# Reading a minibinder interface, mutation by mutation

The surface this binder covers is a patch of strands and loops where hydrophobic side chains and exposed backbone lie alongside polar and charged groups. It belongs to an Apple domain-containing protein from Tigriopus californicus, and the sequence shown may be just one domain of that protein.

Target sequence: MDHINMKADVLLLWLFFWFHDVMAQKGLQCFVPGECLDSQILGAMPTNSSRECWRYCQSVTGCTWFTFYKDSQVCTPLSGCLRLSNEKCQDNCISGEEECPEVQCGVHGRCYGALEGIRKVANAKECASMCRHRDECFWNTYDPEHESCMMTNDCPLLDRSCSNCSSSERDDGCQHR

Starting minibinder, 63 residues: QKLKDYPGDVYIPLSENGGPPQRFRIPDVHKFSDEELKKLKKFLLYLRDVYGVEVPQKYLDAL

Predicted structure:
Amino acid sequence: MDHINMKADVLLLWLFFWFHDVMAQKGLQCFVPGECLDSQILGAMPTNSSRECWRYCQSVTGCTWFTFYKDSQVCTPLSGCLRLSNEKCQDNCISGEEECPEVQCGVHGRCYGALEGIRKVANAKECASMCRHRDECFWNTYDPEHESCMMTNDCPLLDRSCSNCSSSERDDGCQHR
Amino acid sequence: QKLKDYPGDVYIPLSENGGPPQRFRIPDVHKFSDEELKKLKKFLLYLRDVYGVEVPQKYLDAL
């Protein structure tokens, strides 16, 4: 039976808590399909993306959740989310928690993570689209030199030596750029 | 009279399923572009047509 010792285990304990905090982000709901039902709407703000809706929520007192409506491009900050539902929204609604981390879009470099696939693509938009349609793709890297899309589950290492590579998290807002 | 003629926030009374009106806040409407006002109108129509929300016509006309 394993147990934690103070010296070496202090470092391992910090790494364990860091890993646990990263994996606990899976409990946060960030930019997911659907809208919050039975929730108090704190306002409405036209924004250009769900990411900007998230940023607007951070400026609204009492906002803990947001719902972004794609067709109208309107952000609704919310005081909570009693029930997340996609029954009426189909593809129109994106919701998330205010506490979600800043999503990285179009960052310089190649993401080296757990590989889910590599495909030939014409542009970064097609690469991001392929990633959104694969359940285990959470990061995509577009390499314009090779016209390739590298899709991974995570991004523990961003290699910036690829001067023209662009990496993005799986996020609907990254497509609007 | 257009909503953008008034400084500050605008509160639109919206009713769902015949319930009591809830105040729907639109901050700083006078600062919105014509395109942003069209987005807000489209959103209110979406709420009416998809969710059956009662949206008073005077607010649709004022956007």

All structures here are computed, so every effect on binding is a prediction, not a measurement. Each step mutates the binder and compares the variant with the reference, meaning the best design so far. The starting design is the first reference.

## Step 1: Y51→R

Could you tell me whether Y51→R improves the binder's predicted affinity?

Result: Yes, predicted affinity improves greatly, and R51 enters the reference. The starting design has no reliable placement on the target. Now R51, in helix 1, forms a salt bridge with target E35 and a hydrogen bond to target Y69. A positive charge facing an acidic residue plausibly anchors the helix.

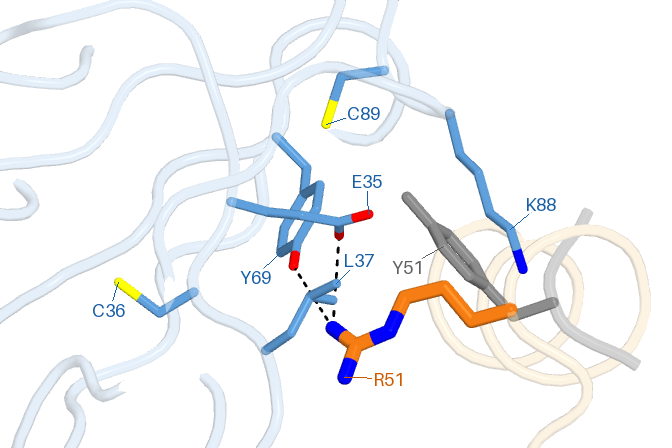
Y51→R, with the old side chain gray, the new one orange, and target residues including E35 and Y69 blue. In every panel, a dashed line is a polar contact in that particular model; the text goes by what most predictions agree on, which may be fewer bonds.

## Step 2: Q22→F and Y46→E

Would a variant with Q22→F and Y46→E outcompete the reference?

Result: No, it is predicted to lose badly. In the reference, Q22 on strand 2 grazes the target, while Y46 in helix 1 hydrogen-bonds to target E35 and rests against target Y69. The variant cannot be placed reliably. Glutamate may repel target E35, though the paired mutations leave the blame uncertain.

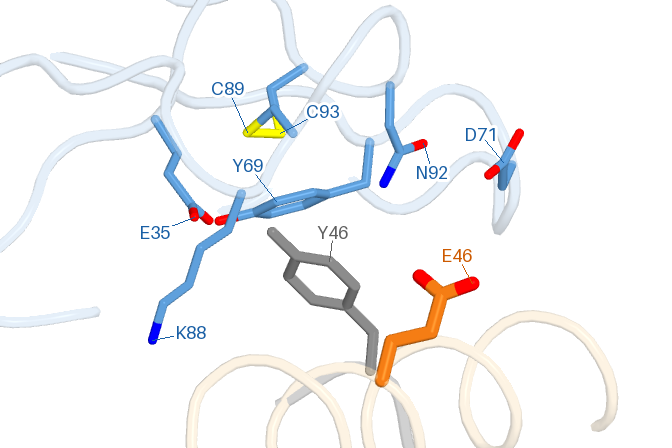
Y46→E near target E35 and Y69, with the variant laid onto the reference pose.

## Step 3: R23→P

True or false: R23→P would boost predicted affinity.

Result: False; predicted affinity stays about level, and the reference stands. R23, on strand 2, only brushes target I41, and proline makes no lasting contact, so there seems little to lose.

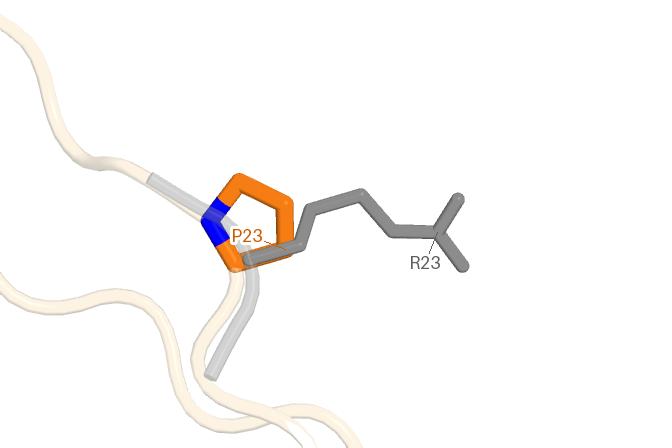
R23→P, with no target residue near enough to draw.

## Step 4: E16→F

Is the E16→F variant predicted to improve on the reference?

Result: No, it is a predicted step backward. Loop residue E16 has no stable contact, whereas phenylalanine reaches target I41. However, binder R51 loses its hydrogen bond to target Y69, which may outweigh the new packing.

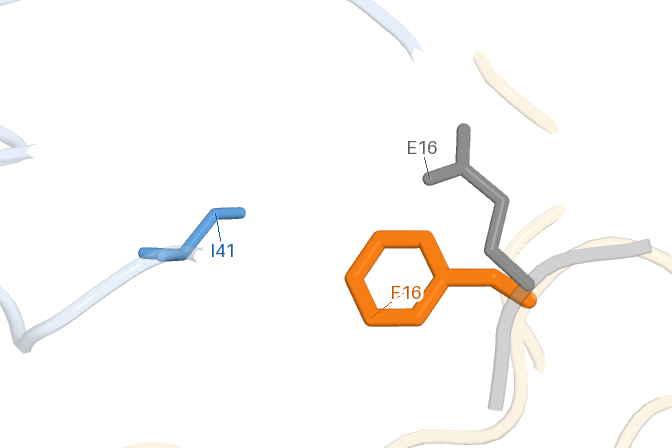
E16→F beside target I41.

## Step 5: N17→L and Q22→F

Can you say whether N17→L with Q22→F improves modeled affinity?

Result: No, modeled affinity drops. Loop residue 17 gives up a faint contact with target D38, and residue 22 trades a light touch on target S39 and Q40 for one on I41. These marginal contacts do not explain the drop.

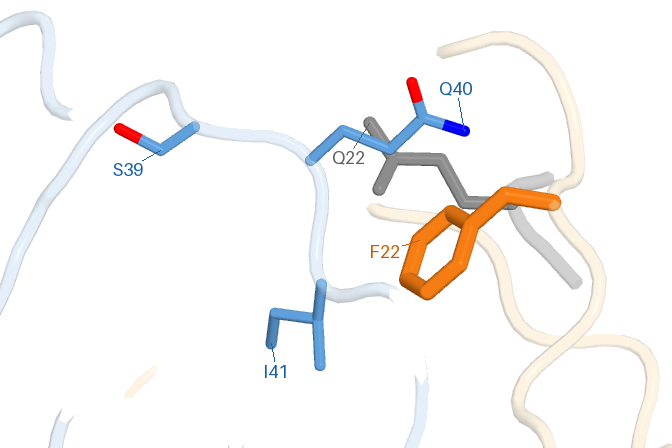
Q22→F near target S39, Q40 and I41.

## Step 6: P27→Y and Y46→W

Would P27→Y with Y46→W beat the reference for the target?

Result: No, the variant is expected to lose. Loop residue 27 leaves target M45 for L42 and G43, hydrogen-bonding to the L42 backbone. Binder W46 extends its packing to target C89 and C93 but lacks tyrosine's hydrogen bond to target E35, and R51 loses its bond to target Y69. The added contacts apparently fail to repay the losses.

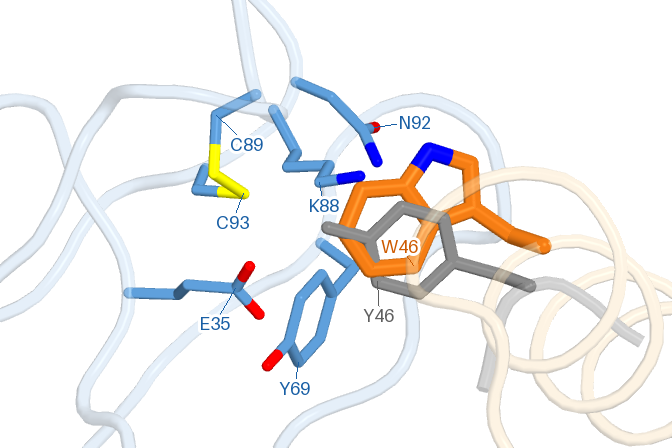
Y46→W among target E35, Y69, C89 and C93.

## Step 7: Y46→G

True or false: Y46→G would raise computed affinity.

Result: False; computed affinity falls sharply, and no dependable binding arrangement remains. Glycine removes the ring lying against target E35 and Y69, along with the hydrogen bond to E35. Its flexibility may also weaken the helix.

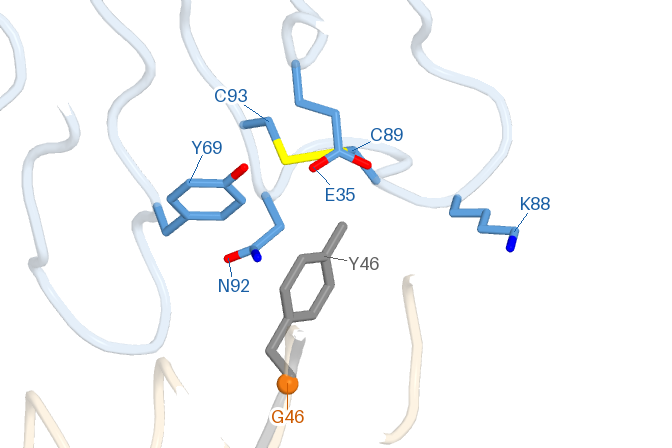
Y46→G near target E35 and Y69.

## Step 8: F24→M and F32→W

Would you expect F24→M with F32→W to improve on the reference?

Result: Yes, it is a predicted improvement, and both mutations carry forward. Residue 24, on strand 2, still lies against target I41, G43 and A44, and loop residue 32 against target M45 and P46. Binder R25 gains a backbone hydrogen bond with target L42, and I26 meets target A44, so the strand may sit better.

There are apparent costs: binder E16 nears the like-charged target D38, L40 leaves target P46 and V74, and K42 loses its hydrogen bond to the backbone of target D71.

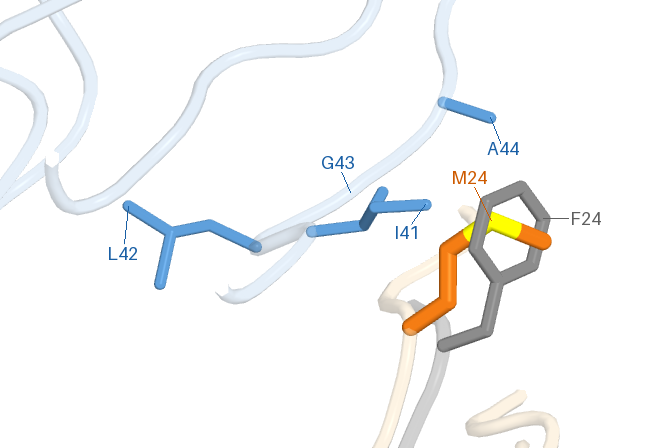
F24→M beside target I41, L42, G43 and A44.

## Step 9: E36→W

Could you tell me whether E36→W strengthens predicted binding?

Result: No, predicted affinity is steady, and the reference keeps E36. This helix residue already rests on target P46. Tryptophan reaches target M45 as well, without evident benefit.

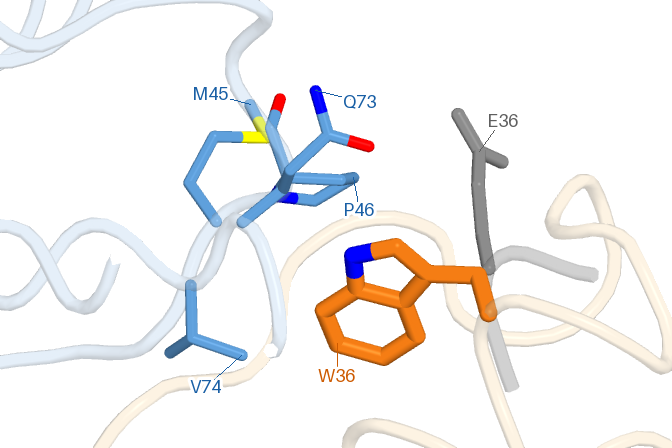
E36→W near target M45 and P46.

## Step 10: Q22→F

Would Q22→F alone outcompete the reference?

Result: Yes, it is predicted to win, and F22 joins the reference. Glutamine here contacts target Q40, while phenylalanine covers both Q40 and I41, plausibly burying hydrophobic surface. Steps 2 and 5 pair this mutation with others and lack M24 and W32, so either its partners or its background could explain the difference.

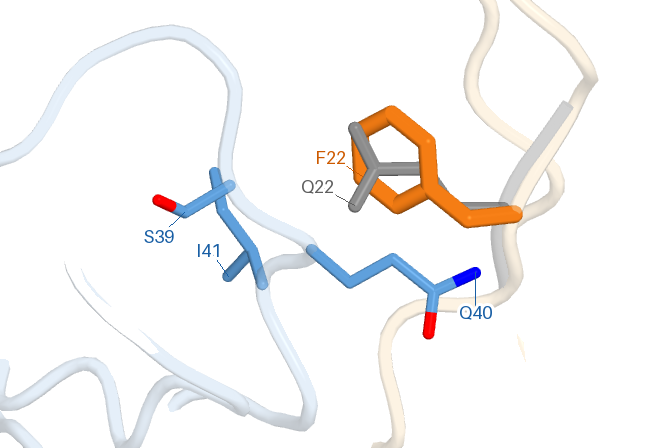
Q22→F beside target S39, Q40 and I41.

## Step 11: R25→I and Y46→F

True or false: R25→I with Y46→F would boost modeled affinity.

Result: False; modeled affinity goes down steeply. Strand residue 25 keeps its backbone hydrogen bonds with target L42 and A44. Binder F46 still meets target E35 and Y69 but has no hydroxyl to bond with E35. That missing bond is a likely cause, although I25 may contribute.

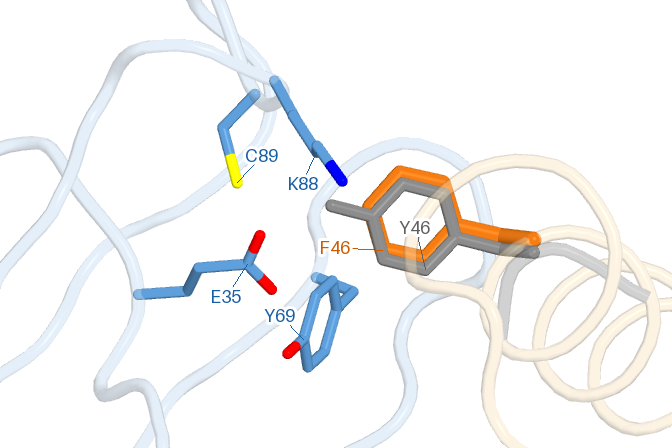
Y46→F near target E35 and Y69.

## Step 12: K39→E

Is the K39→E variant predicted to be better than the reference?

Result: No, it is a large predicted setback, with no trustworthy placement. K39, in helix 1, lies against target S72 and hydrogen-bonds to target Q73. Glutamate is shorter and oppositely charged, and nearby target D71 may repel it.

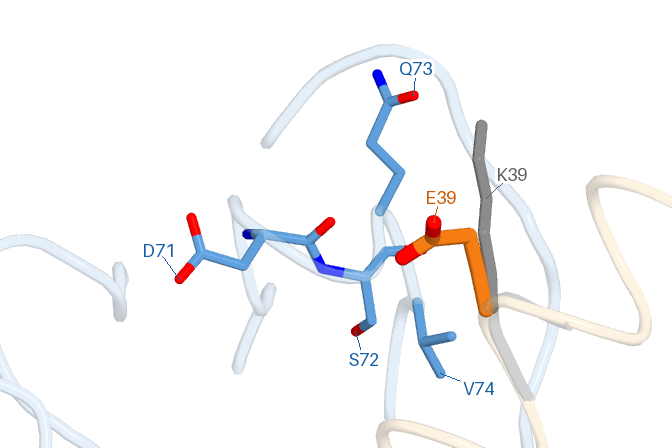
K39→E near target D71, S72 and Q73, with the variant laid onto the reference pose.

## Step 13: M24→Y and W32→L

Can you say whether M24→Y with W32→L improves computed affinity?

Result: No, computed affinity drops heavily. Residue 24 loses target G43, and the smaller L32 only skims target M45 and P46. Binder R25 loses its backbone bond with target L42, and L47 leaves target I41, although L40 regains target P46 and V74. Tyrosine may crowd the strand while leucine underfills its site.

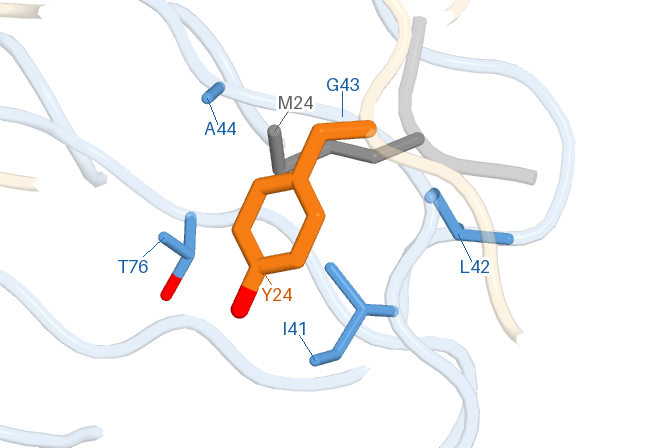
M24→Y beside target I41, G43 and A44.

## Step 14: K39→M and L40→F

Would the variant with K39→M and L40→F outcompete the reference?

Result: No, it is expected to lose by a wide margin. M39 stays on target S72 but loses the hydrogen bond to target Q73. Its helix neighbor F40 presses on target A44, which leucine only grazes. Binder I26 also meets A44, while P27 and W32 leave target M45. Either the lost bond or the altered packing could be responsible.

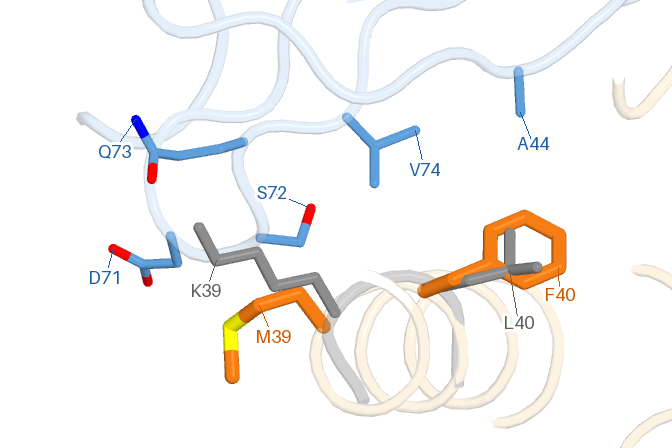
K39→M and L40→F near target A44, S72 and Q73.

## Step 15: Y46→I and R51→L

True or false: Y46→I with R51→L would increase predicted affinity.

Result: False; predicted affinity plunges, and the binder's position becomes uncertain. Neither hydrophobic replacement can supply the hydrogen bonds to target E35 and Y69 or the salt bridge with E35. This patch seems to need polar partners.

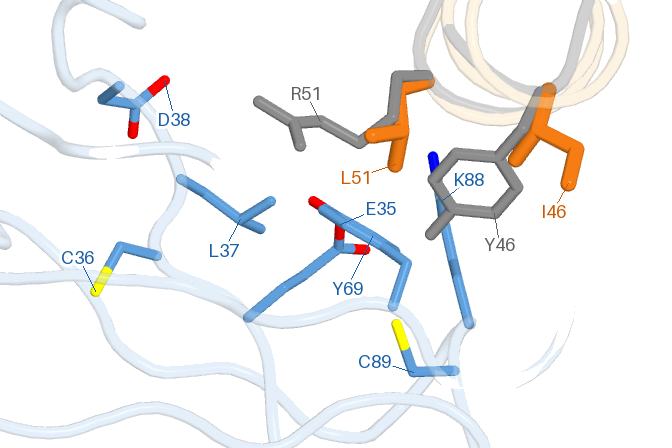
Y46→I and R51→L near target E35, L37 and Y69, with the variant laid onto the reference pose.

## Step 16: L47→F

Would you kindly say whether L47→F is predicted to improve on the reference?

Result: No, it is predicted to be much worse. L47, in helix 1, sits against target I41. Phenylalanine touches target Y69 too, but the binder shifts on the target, suggesting that the ring is too bulky for this space.

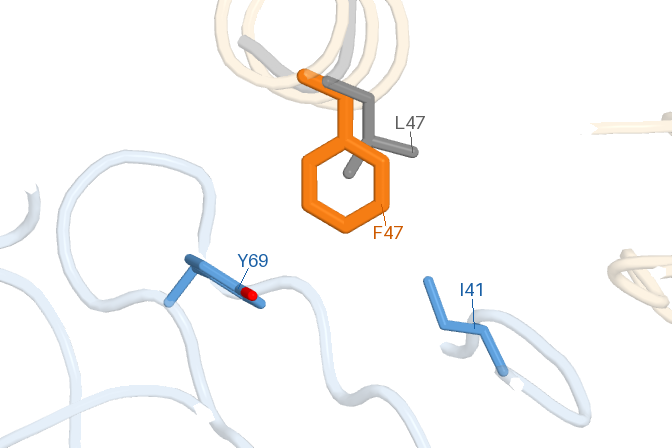
L47→F beside target I41 and Y69.

## Step 17: W32→F

Could you tell me whether W32→F improves modeled affinity?

Result: No, modeled affinity holds about steady, and W32 stays. Phenylalanine keeps target M45 and P46 but gives up A44, while binder L40 picks up target A44, P46 and V74. Since either ring serves, M24 may account for most of the gain in step 8.

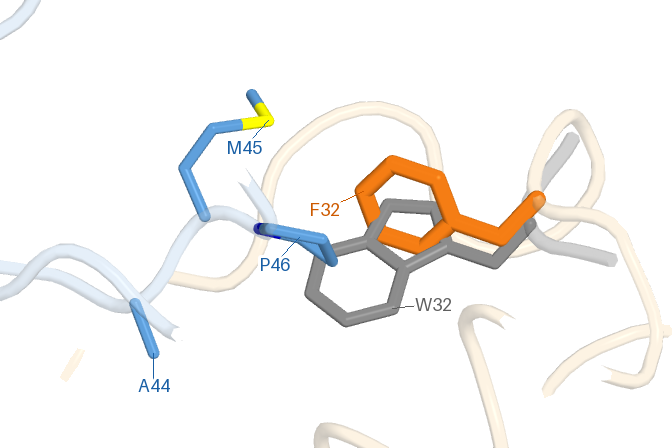
W32→F near target A44, M45 and P46.

## Step 18: M24→L

Would the M24→L variant win against the reference?

Result: No, it is predicted to lose. Leucine still meets target I41, G43 and A44, but binder F22 leaves target Q40 and I41, and P27 leaves target M45. Flexible, unbranched methionine may let these neighbors settle better.

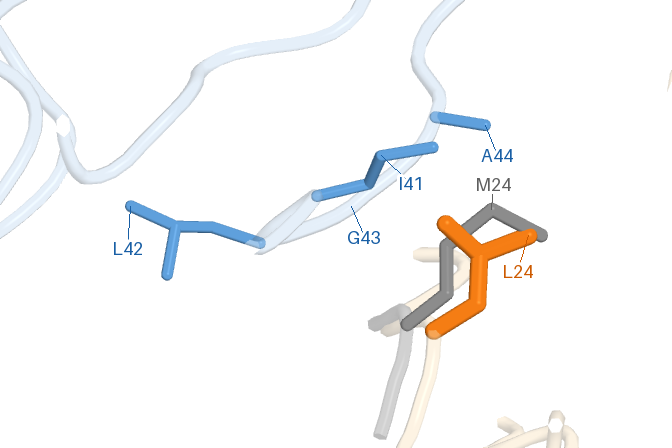
M24→L beside target I41, G43 and A44.

## Step 19: V50→K and R51→K

True or false: V50→K with R51→K would boost computed affinity.

Result: False; computed affinity falls a long way, and no reliable placement emerges. In the reference, helix residue V50 rests on target K88 and hydrogen-bonds to it through the backbone. Lysine at 50 may repel K88, while lysine at 51 keeps the charge but may not span target E35 and Y69 as arginine does.

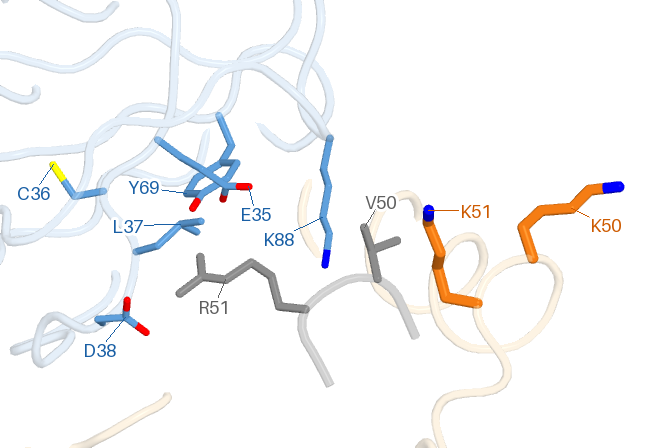
V50→K and R51→K near target E35, Y69 and K88, with the variant laid onto the reference pose.

## The design with Q22→F, F24→M, F32→W and Y51→R

The best design overall is the reference from step 10, predicted to bind far better than the start.

Final sequence: QKLKDYPGDVYIPLSENGGPPFRMRIPDVHKWSDEELKKLKKFLLYLRDVRGVEVPQKYLDAL

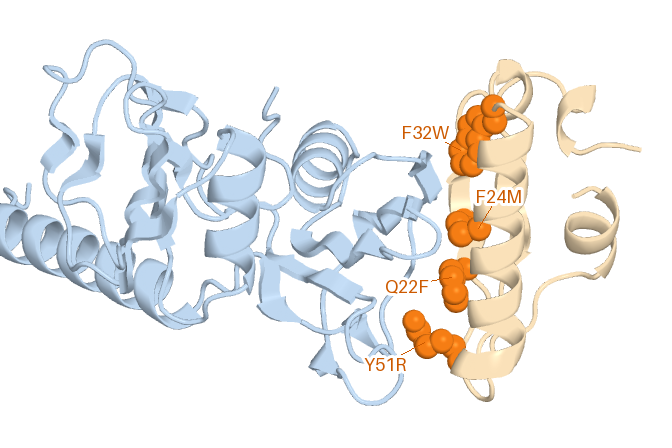
The final complex, with the target pale blue, the binder pale orange and the side chains that differ from the start as orange spheres.

## What this target wants from a binder

Around target E35 and Y69, the predictions favor arginine at binder position 51 and tyrosine at 46, which combine packing with polar bonds. Elsewhere on the helix, they favor lysine at 39 to reach target Q73 and leucine over phenylalanine at 47. The best design also keeps V50 against target K88 and F43, which no step varies, against target Y69, V74 and T76.

Along binder strand 2, the predictions favor phenylalanine at 22 and methionine at 24 over target I41, with the backbone of residue 25 pairing with target L42 and A44. In the following loop, P27 covers target M45, and either tryptophan or phenylalanine at 32 suits target M45 and P46.

The predictions discourage glutamate at 39, glycine at 46 and leucine at 24. Less certainly, because the evidence comes from paired mutations, they also discourage removing the polar groups at 39, 46 and 51, or placing like charges opposite target E35 or K88. Extra bulk tends to fare poorly when it costs an existing hydrogen bond or shifts the binder.